The target is a DUF2508 family protein from Bacillaceae.

Target sequence: MFFRRKGWLRKEFDEKLLTQLTDIRTDWANQKALVDKSFDPSEEILSYAKLTEAKYFYLLKQAKNRKINIRK

Starting binder: ARRGRSATTIIRAALRILSAATNPTTTTTTTTDDDDDDRITDAILDAFNALLRAFKVPITTTSRRRRRRIRRLLLAIIRILRRLIQ

Backbone model:
């Protein structure tokens, strides 16, 4: 319904990307630990872990393409 | 009544967005400006978030056949996502 121009400043959009990158990195690490502790993880758990991994790498690619400094 | 907005519907919508993002005719023809790139990126992120939300809630209230179908759709989406990231 509302496709906002969320980034009236490109800087604000880049900060949104950095926030999501930080959050997904944590989520991915948690999911990977969960999978590593499971002897027989369900396909649902494995799929969620792969989704968090894919989002993480997509955000990394976007940050690299936009030359965002990912110093943390 | 309210079952039409099921996880399957959300997942299929995300699949369309992500598949379009891997199509050379829609994403690789060097878009016209940065606002278009930001808008495409945001749509892809919205699709990721919708997928993650769909799986964060346990799918234990649906039939086993529907759960298997949802799981297969997600695996297909993950294959597409891997191509998108390369």
């Amino acid at each position: 319904m509302f496709f906002r121009r969320k980034g009236w400043l490109r800087k604000e959009f880049d900060e949104k990307l950095l926030t999501q990158l930080t959050d997904i990195r944590t989520d991915w690490a948690n999911q990977k630990a969960l999978v590593d502790k499971s002897f027989d993880p369900s396909e649902e758990i494995l799929s969620y872990a792969k989704l968090t991994e894919a989002k993480y790498f997509y955000l990394l690619k976007q940050a690299k393409n936009r030359k965002i400094n990912i110093r943390k | 009544a309210r079952r039409g907005r099921s996880a399957t519907t959300i997942i299929r919508a995300a699949l369309r967005i992500l598949s379009a993002a891997t199509n050379p005719t829609t994403t690789t023809t060097t878009t016209t400006d940065d606002d278009d790139d930001d808008r495409i990126t945001d749509a892809i992120l919205d699709a990721f978030n919708a997928l993650l939300r769909a799986f964060k809630v346990p799918i234990t209230t649906t039939s086993r056949r529907r759960r298997r179908r949802i799981r297969r759709l997600l695996l297909a989406i993950i294959r597409i996502l891997r191509r998108l990231i390369q």

All structures and binding effects described here are predicted by computer, and none has been measured.

The first variant gives the binder tyrosine in place of Lys56, phenylalanine in place of Arg71 and arginine in place of Leu81. Predicted affinity decreases sharply. The original residues meet the target's Tyr48, Glu43 and Ala54, respectively, but the variant cannot be reliably positioned. Burying a charge against Ala54 may hurt, though no change is tested alone.

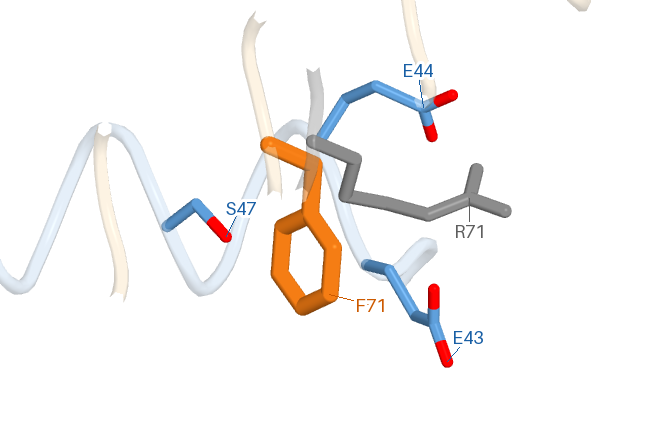
Phenylalanine in place of Arg71 near target Glu43, Glu44 and Ser47, with the old side chain gray, the new one orange and target residues blue. These views use one predicted model apiece and draw its polar contacts as dashes; a bond that most other predictions lack is treated as absent in the text.

With asparagine in place of Asp42, in the binder's second helix, predicted binding is essentially unchanged. Packing against target Phe13 survives while a salt bridge to Lys16 disappears, suggesting that this charge pair is dispensable.

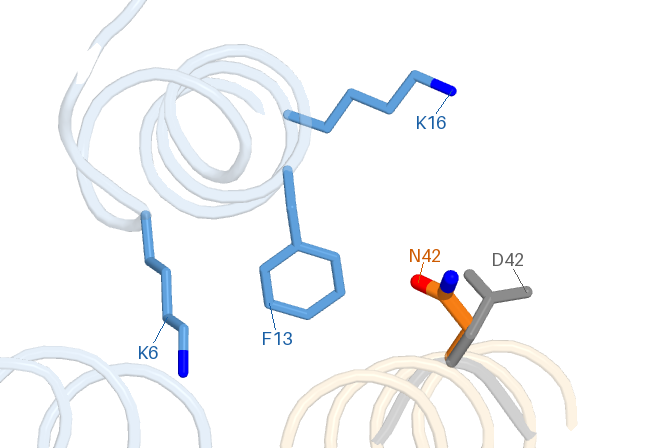
Asparagine in place of Asp42, with target Phe13 and Lys16.

Histidine in place of Ile78, in the third helix, is expected to enhance affinity. Isoleucine rests against target Lys50, whereas histidine finds no lasting partner. Binder Phe55 gains a contact with target Ser47, but the contacts offer no clear explanation. This variant becomes the parent sequence.

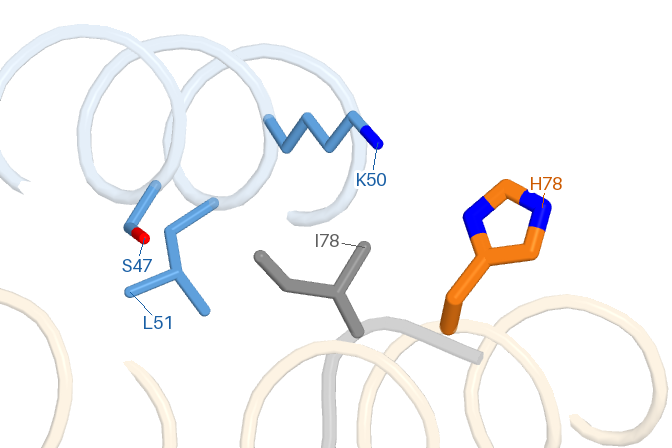
Histidine in place of Ile78, with target Ser47, Lys50 and Leu51.

Methionine in place of Arg71 leaves predicted affinity about level. A salt bridge to target Glu43 gives way to packing against the same residue, and binder Arg67 reaches target Glu44, perhaps compensating. The change is not kept.

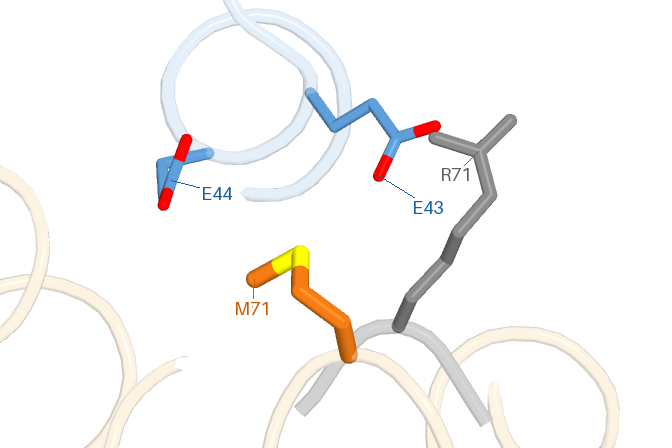
Methionine in place of Arg71 near target Glu43 and Glu44, with the old binder overlaid on the new pose.

Pairing glutamate in place of Asp38 with methionine in place of Arg71 is computed to be neutral. The longer acid keeps the target's Phe13 and Arg66 as partners but loses Arg10, and nearby binder Thr41 lets go of target Gln62 and Arg66. Methionine again lies against Glu43.

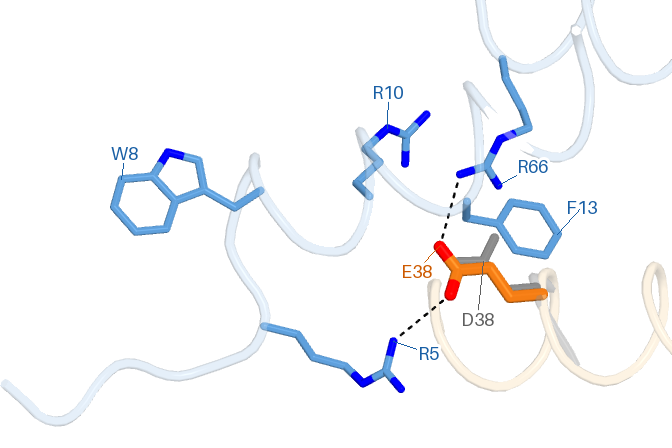
Glutamate in place of Asp38, with target Arg10, Phe13 and Arg66.

Next come methionine in place of Phe48 and valine in place of Leu74. Predicted binding hardly moves. Methionine covers the ring's old patch of target Ala54, Lys55 and Tyr58 and adds target Leu51, to which position 74 also shifts from Ser47. Gains and losses elsewhere may cancel out.

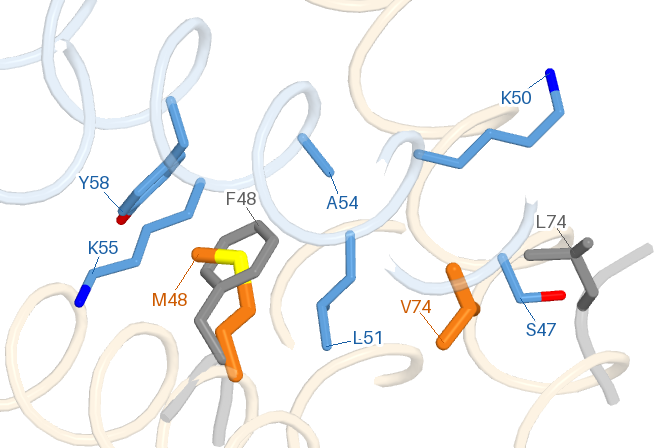
Methionine in place of Phe48 and valine in place of Leu74, with target Ser47, Leu51, Ala54, Lys55 and Tyr58.

A variant with methionine in place of Phe48 and leucine in place of Phe55 is a better predicted binder. Methionine holds on to target Lys55 and Tyr58, leucine trades target Leu51 for Tyr48, and binder Asn49 gains a hydrogen bond to target Gln20. Shedding two rigid rings may help the second helix settle. Both changes enter the parent sequence.

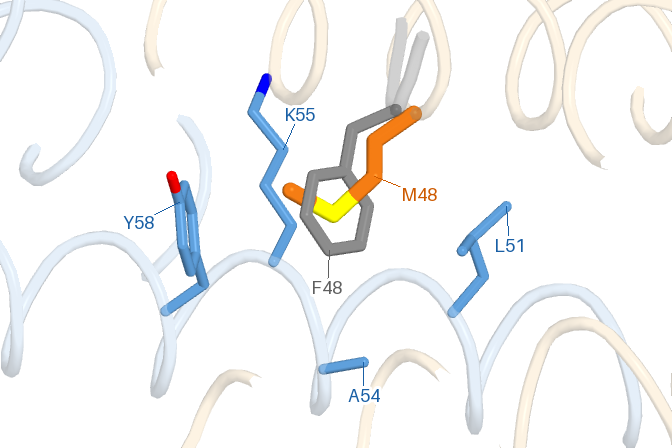
Methionine in place of Phe48, with target Leu51, Ala54, Lys55 and Tyr58.

Glutamate in place of Asp38, leucine in place of Lys56 and tyrosine in place of His78 are together computed to be strongly unfavorable. Each position keeps its target partners, including Tyr48 for 56 and Lys50 for 78. Binder Asp34 and Thr41 lose polar links to target Arg10 and Arg66, but the contacts do not readily explain so large a drop.

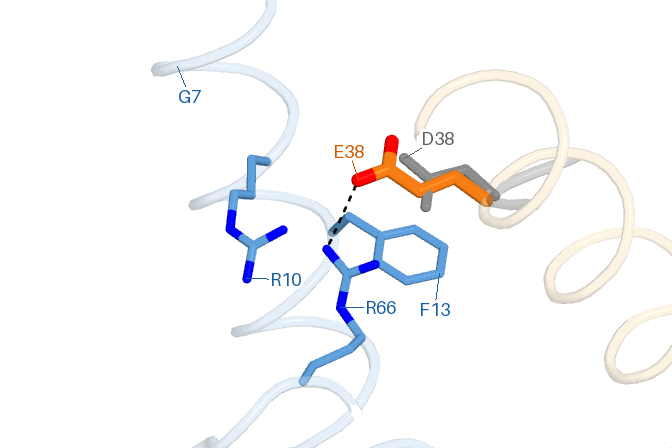
Glutamate in place of Asp38, near target Arg10, Phe13 and Arg66.

Phenylalanine in place of the binder's Leu51 greatly reduces predicted binding. Both side chains touch the target's own Leu51, so the likely problem is shape: a broad, flat ring may not fit where a branched leucine does.

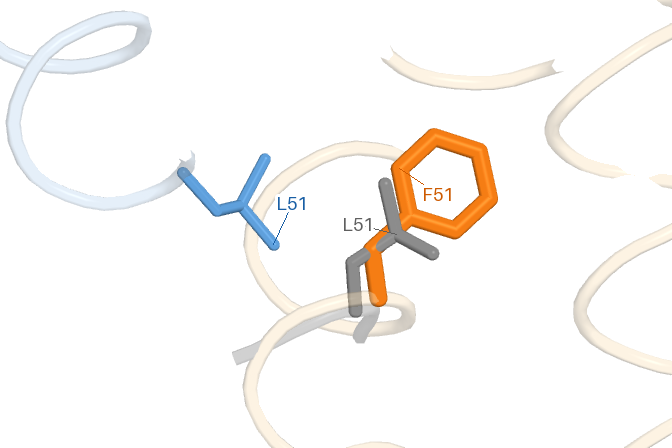
Phenylalanine in place of binder Leu51, facing target Leu51.

With leucine in place of Thr41, predicted affinity decreases. Leucine still lies against target Phe13, Tyr58 and Gln62, but lacks threonine's hydroxyl, and hydrogen bonds to Gln62 and Arg66 vanish. Binder Leu45 also loses target Tyr58, so this spot seems to suit a small polar residue.

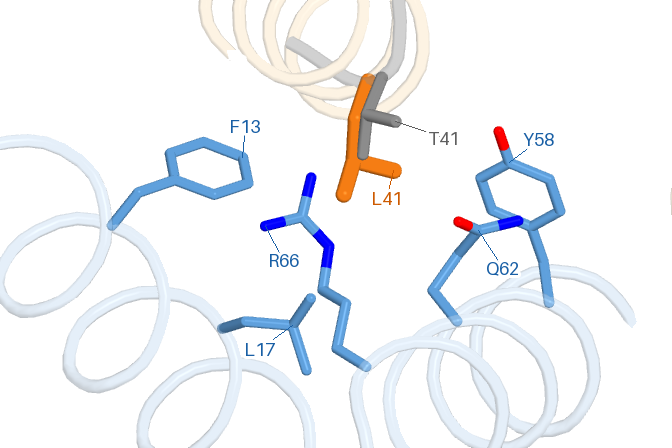
Leucine in place of Thr41, with target Phe13, Tyr58, Gln62 and Arg66.

Another variant combines glutamine in place of Asp38, methionine in place of Arg71 and tyrosine in place of Arg82. Predicted binding is improved. Glutamine replaces the salt bridge to target Arg66 with packing and a hydrogen bond, methionine meets Glu43 and Glu44 where arginine only grazed Glu43, and position 82 has no stable contact either way. The credit cannot be divided, and all three join the parent sequence.

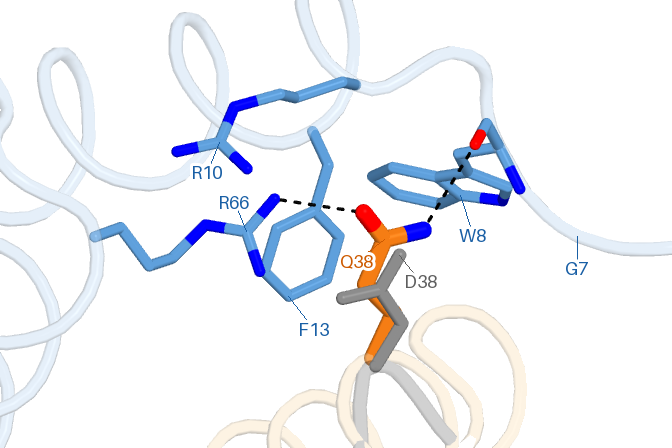
Glutamine in place of Asp38, with target Arg10, Phe13 and Arg66.

Aspartate in place of Gln38, together with isoleucine in place of Leu81, is expected to reduce affinity substantially. Aspartate forms salt bridges to target Arg10 and Arg66, and isoleucine touches Tyr58 as well as Ala54, yet other binder residues lose contacts with target Leu51, Thr52 and Lys61. Isoleucine's branch near the backbone might disturb the third helix, though either change could be responsible.

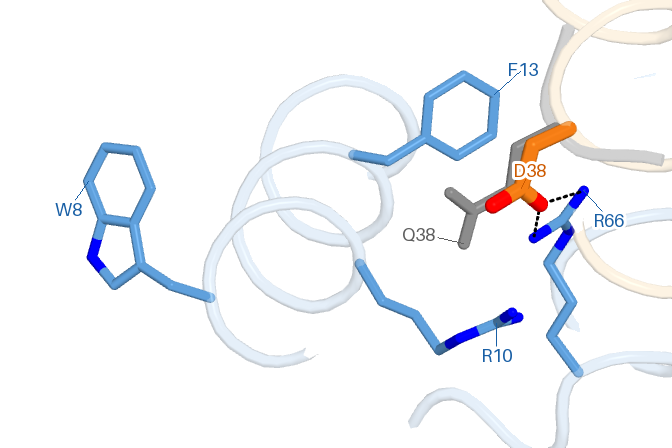
Aspartate in place of Gln38, with target Arg10, Phe13 and Arg66.

Glutamate in place of Gln38 makes little difference to predicted affinity. It preserves the packing against target Phe13 and Arg66 and turns the hydrogen bond into a salt bridge. At this side-chain length, charge appears to matter little, and glutamine stays.

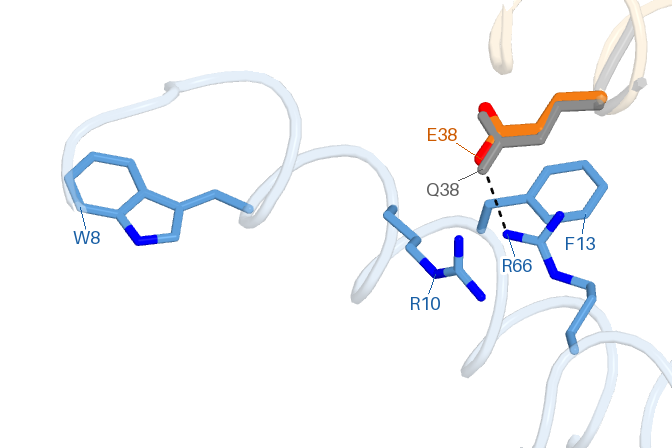
Glutamate in place of Gln38, with target Arg10, Phe13 and Arg66.

Aspartate in place of Asn49, alanine in place of Ile59 and isoleucine in place of Leu84 yield a poorer predicted binder. Aspartate pairs with target Lys55 but gives up the hydrogen bond to Gln20, and alanine, in a loop, no longer reaches Glu44. These losses may outweigh isoleucine's added contact with Tyr58.

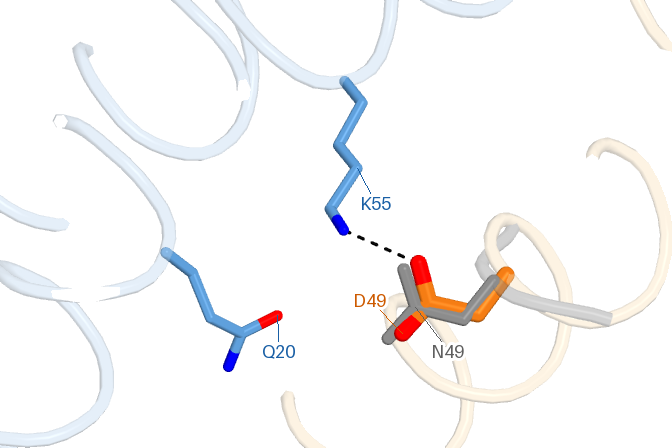
Aspartate in place of Asn49, with target Gln20 and Lys55.

Tryptophan in place of Leu75 leaves predicted binding much as it was. Neither side chain engages the target consistently from this third-helix position, which probably explains why the bulk is tolerated. The parent sequence keeps leucine.

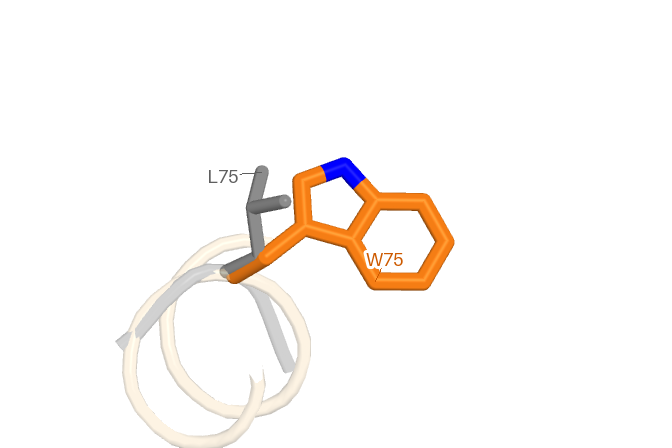
Tryptophan in place of Leu75, with no target residue near enough to show.

Putting glutamine in place of Ile85 is computed to be highly unfavorable. Isoleucine sits against the target's Phe57 and Tyr58, while glutamine makes only a backbone hydrogen bond with Lys61. That seems a poor exchange for nonpolar cover over two aromatic rings.

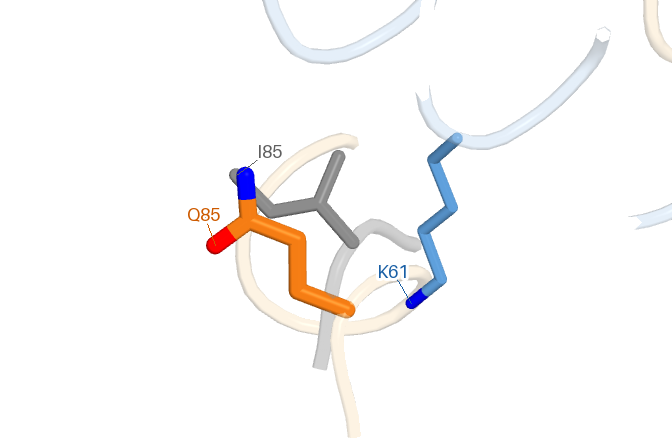
Glutamine in place of Ile85 near target Lys61, with the old binder overlaid on the new pose.

With alanine in place of Leu52 and arginine in place of Leu55, predicted affinity falls steeply. Between them, the leucines cover target Tyr48, Leu51 and Thr52, and the variant has no dependable bound arrangement. Shrinking one and charging the other plausibly breaks up this hydrophobic patch.

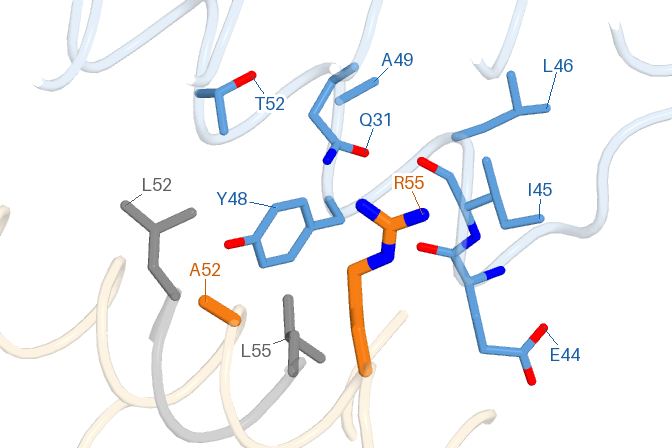
Alanine in place of Leu52 and arginine in place of Leu55, overlaid on the parent's pose near target Glu44, Tyr48 and Thr52.

Glutamate in place of Gln38, aspartate in place of Asn49 and tryptophan in place of Leu75 leave predicted affinity roughly unchanged. The acids swap hydrogen bonds for salt bridges to target Arg66 and Lys55, and tryptophan just brushes Lys50. Aspartate is tolerated here, hinting that the earlier decline involving it owes more to position 59 or 84. None of these changes is kept.

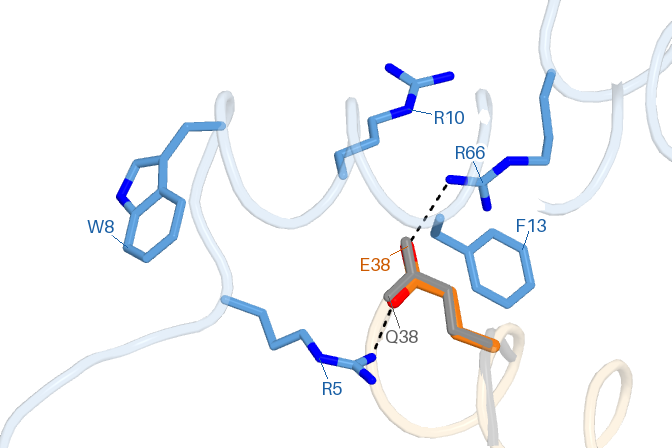
Glutamate in place of Gln38, near target Arg10, Phe13 and Arg66.

The best design overall carries Gln38, Met48, Leu55, Met71, His78 and Tyr82, and is a far better predicted binder than the starting sequence.

Final binder: ARRGRSATTIIRAALRILSAATNPTTTTTTTTDDDDDQRITDAILDAMNALLRALKVPITTTSRRRRRRIMRLLLAIHRILYRLIQ

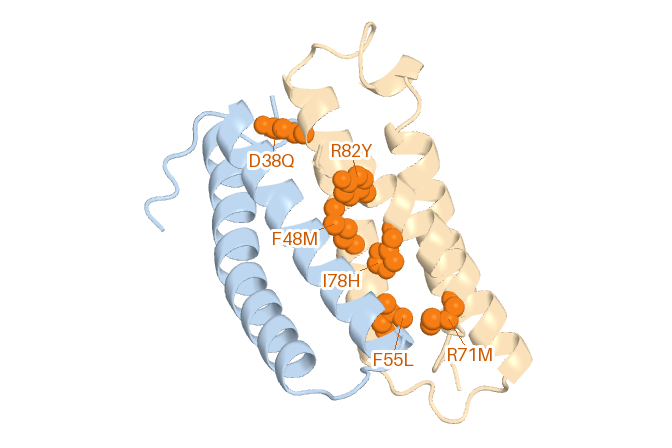
The final complex, with the target pale blue, the binder pale orange and side chains that differ from the start as orange spheres.

For this target, the predictions favor two helices presenting a largely aliphatic face. Binder Ile44, Leu45, Met48 and Ile85 gather around target Tyr58, binder Leu51, Leu52 and Leu55 cover the patch formed by target Tyr48, Leu51 and Thr52, and binder Leu81 rests on target Ala54. Single changes support leucine over phenylalanine at 51, a nonpolar residue at 85 and histidine over isoleucine at 78.

Around that core, the predictions favor a small hydrogen-bonding threonine at 41 and either glutamine or glutamate at 38, beside target Phe13 and Arg66. The salt bridges from binder positions 42 and 71 appear optional, and adding one at 38 brings no predicted gain. They argue against aromatic bulk at 51, leucine at 41 and a polar side chain at 85, and, less certainly because the changes come in groups, against disturbing Leu52, Leu55, Lys56 or Leu81.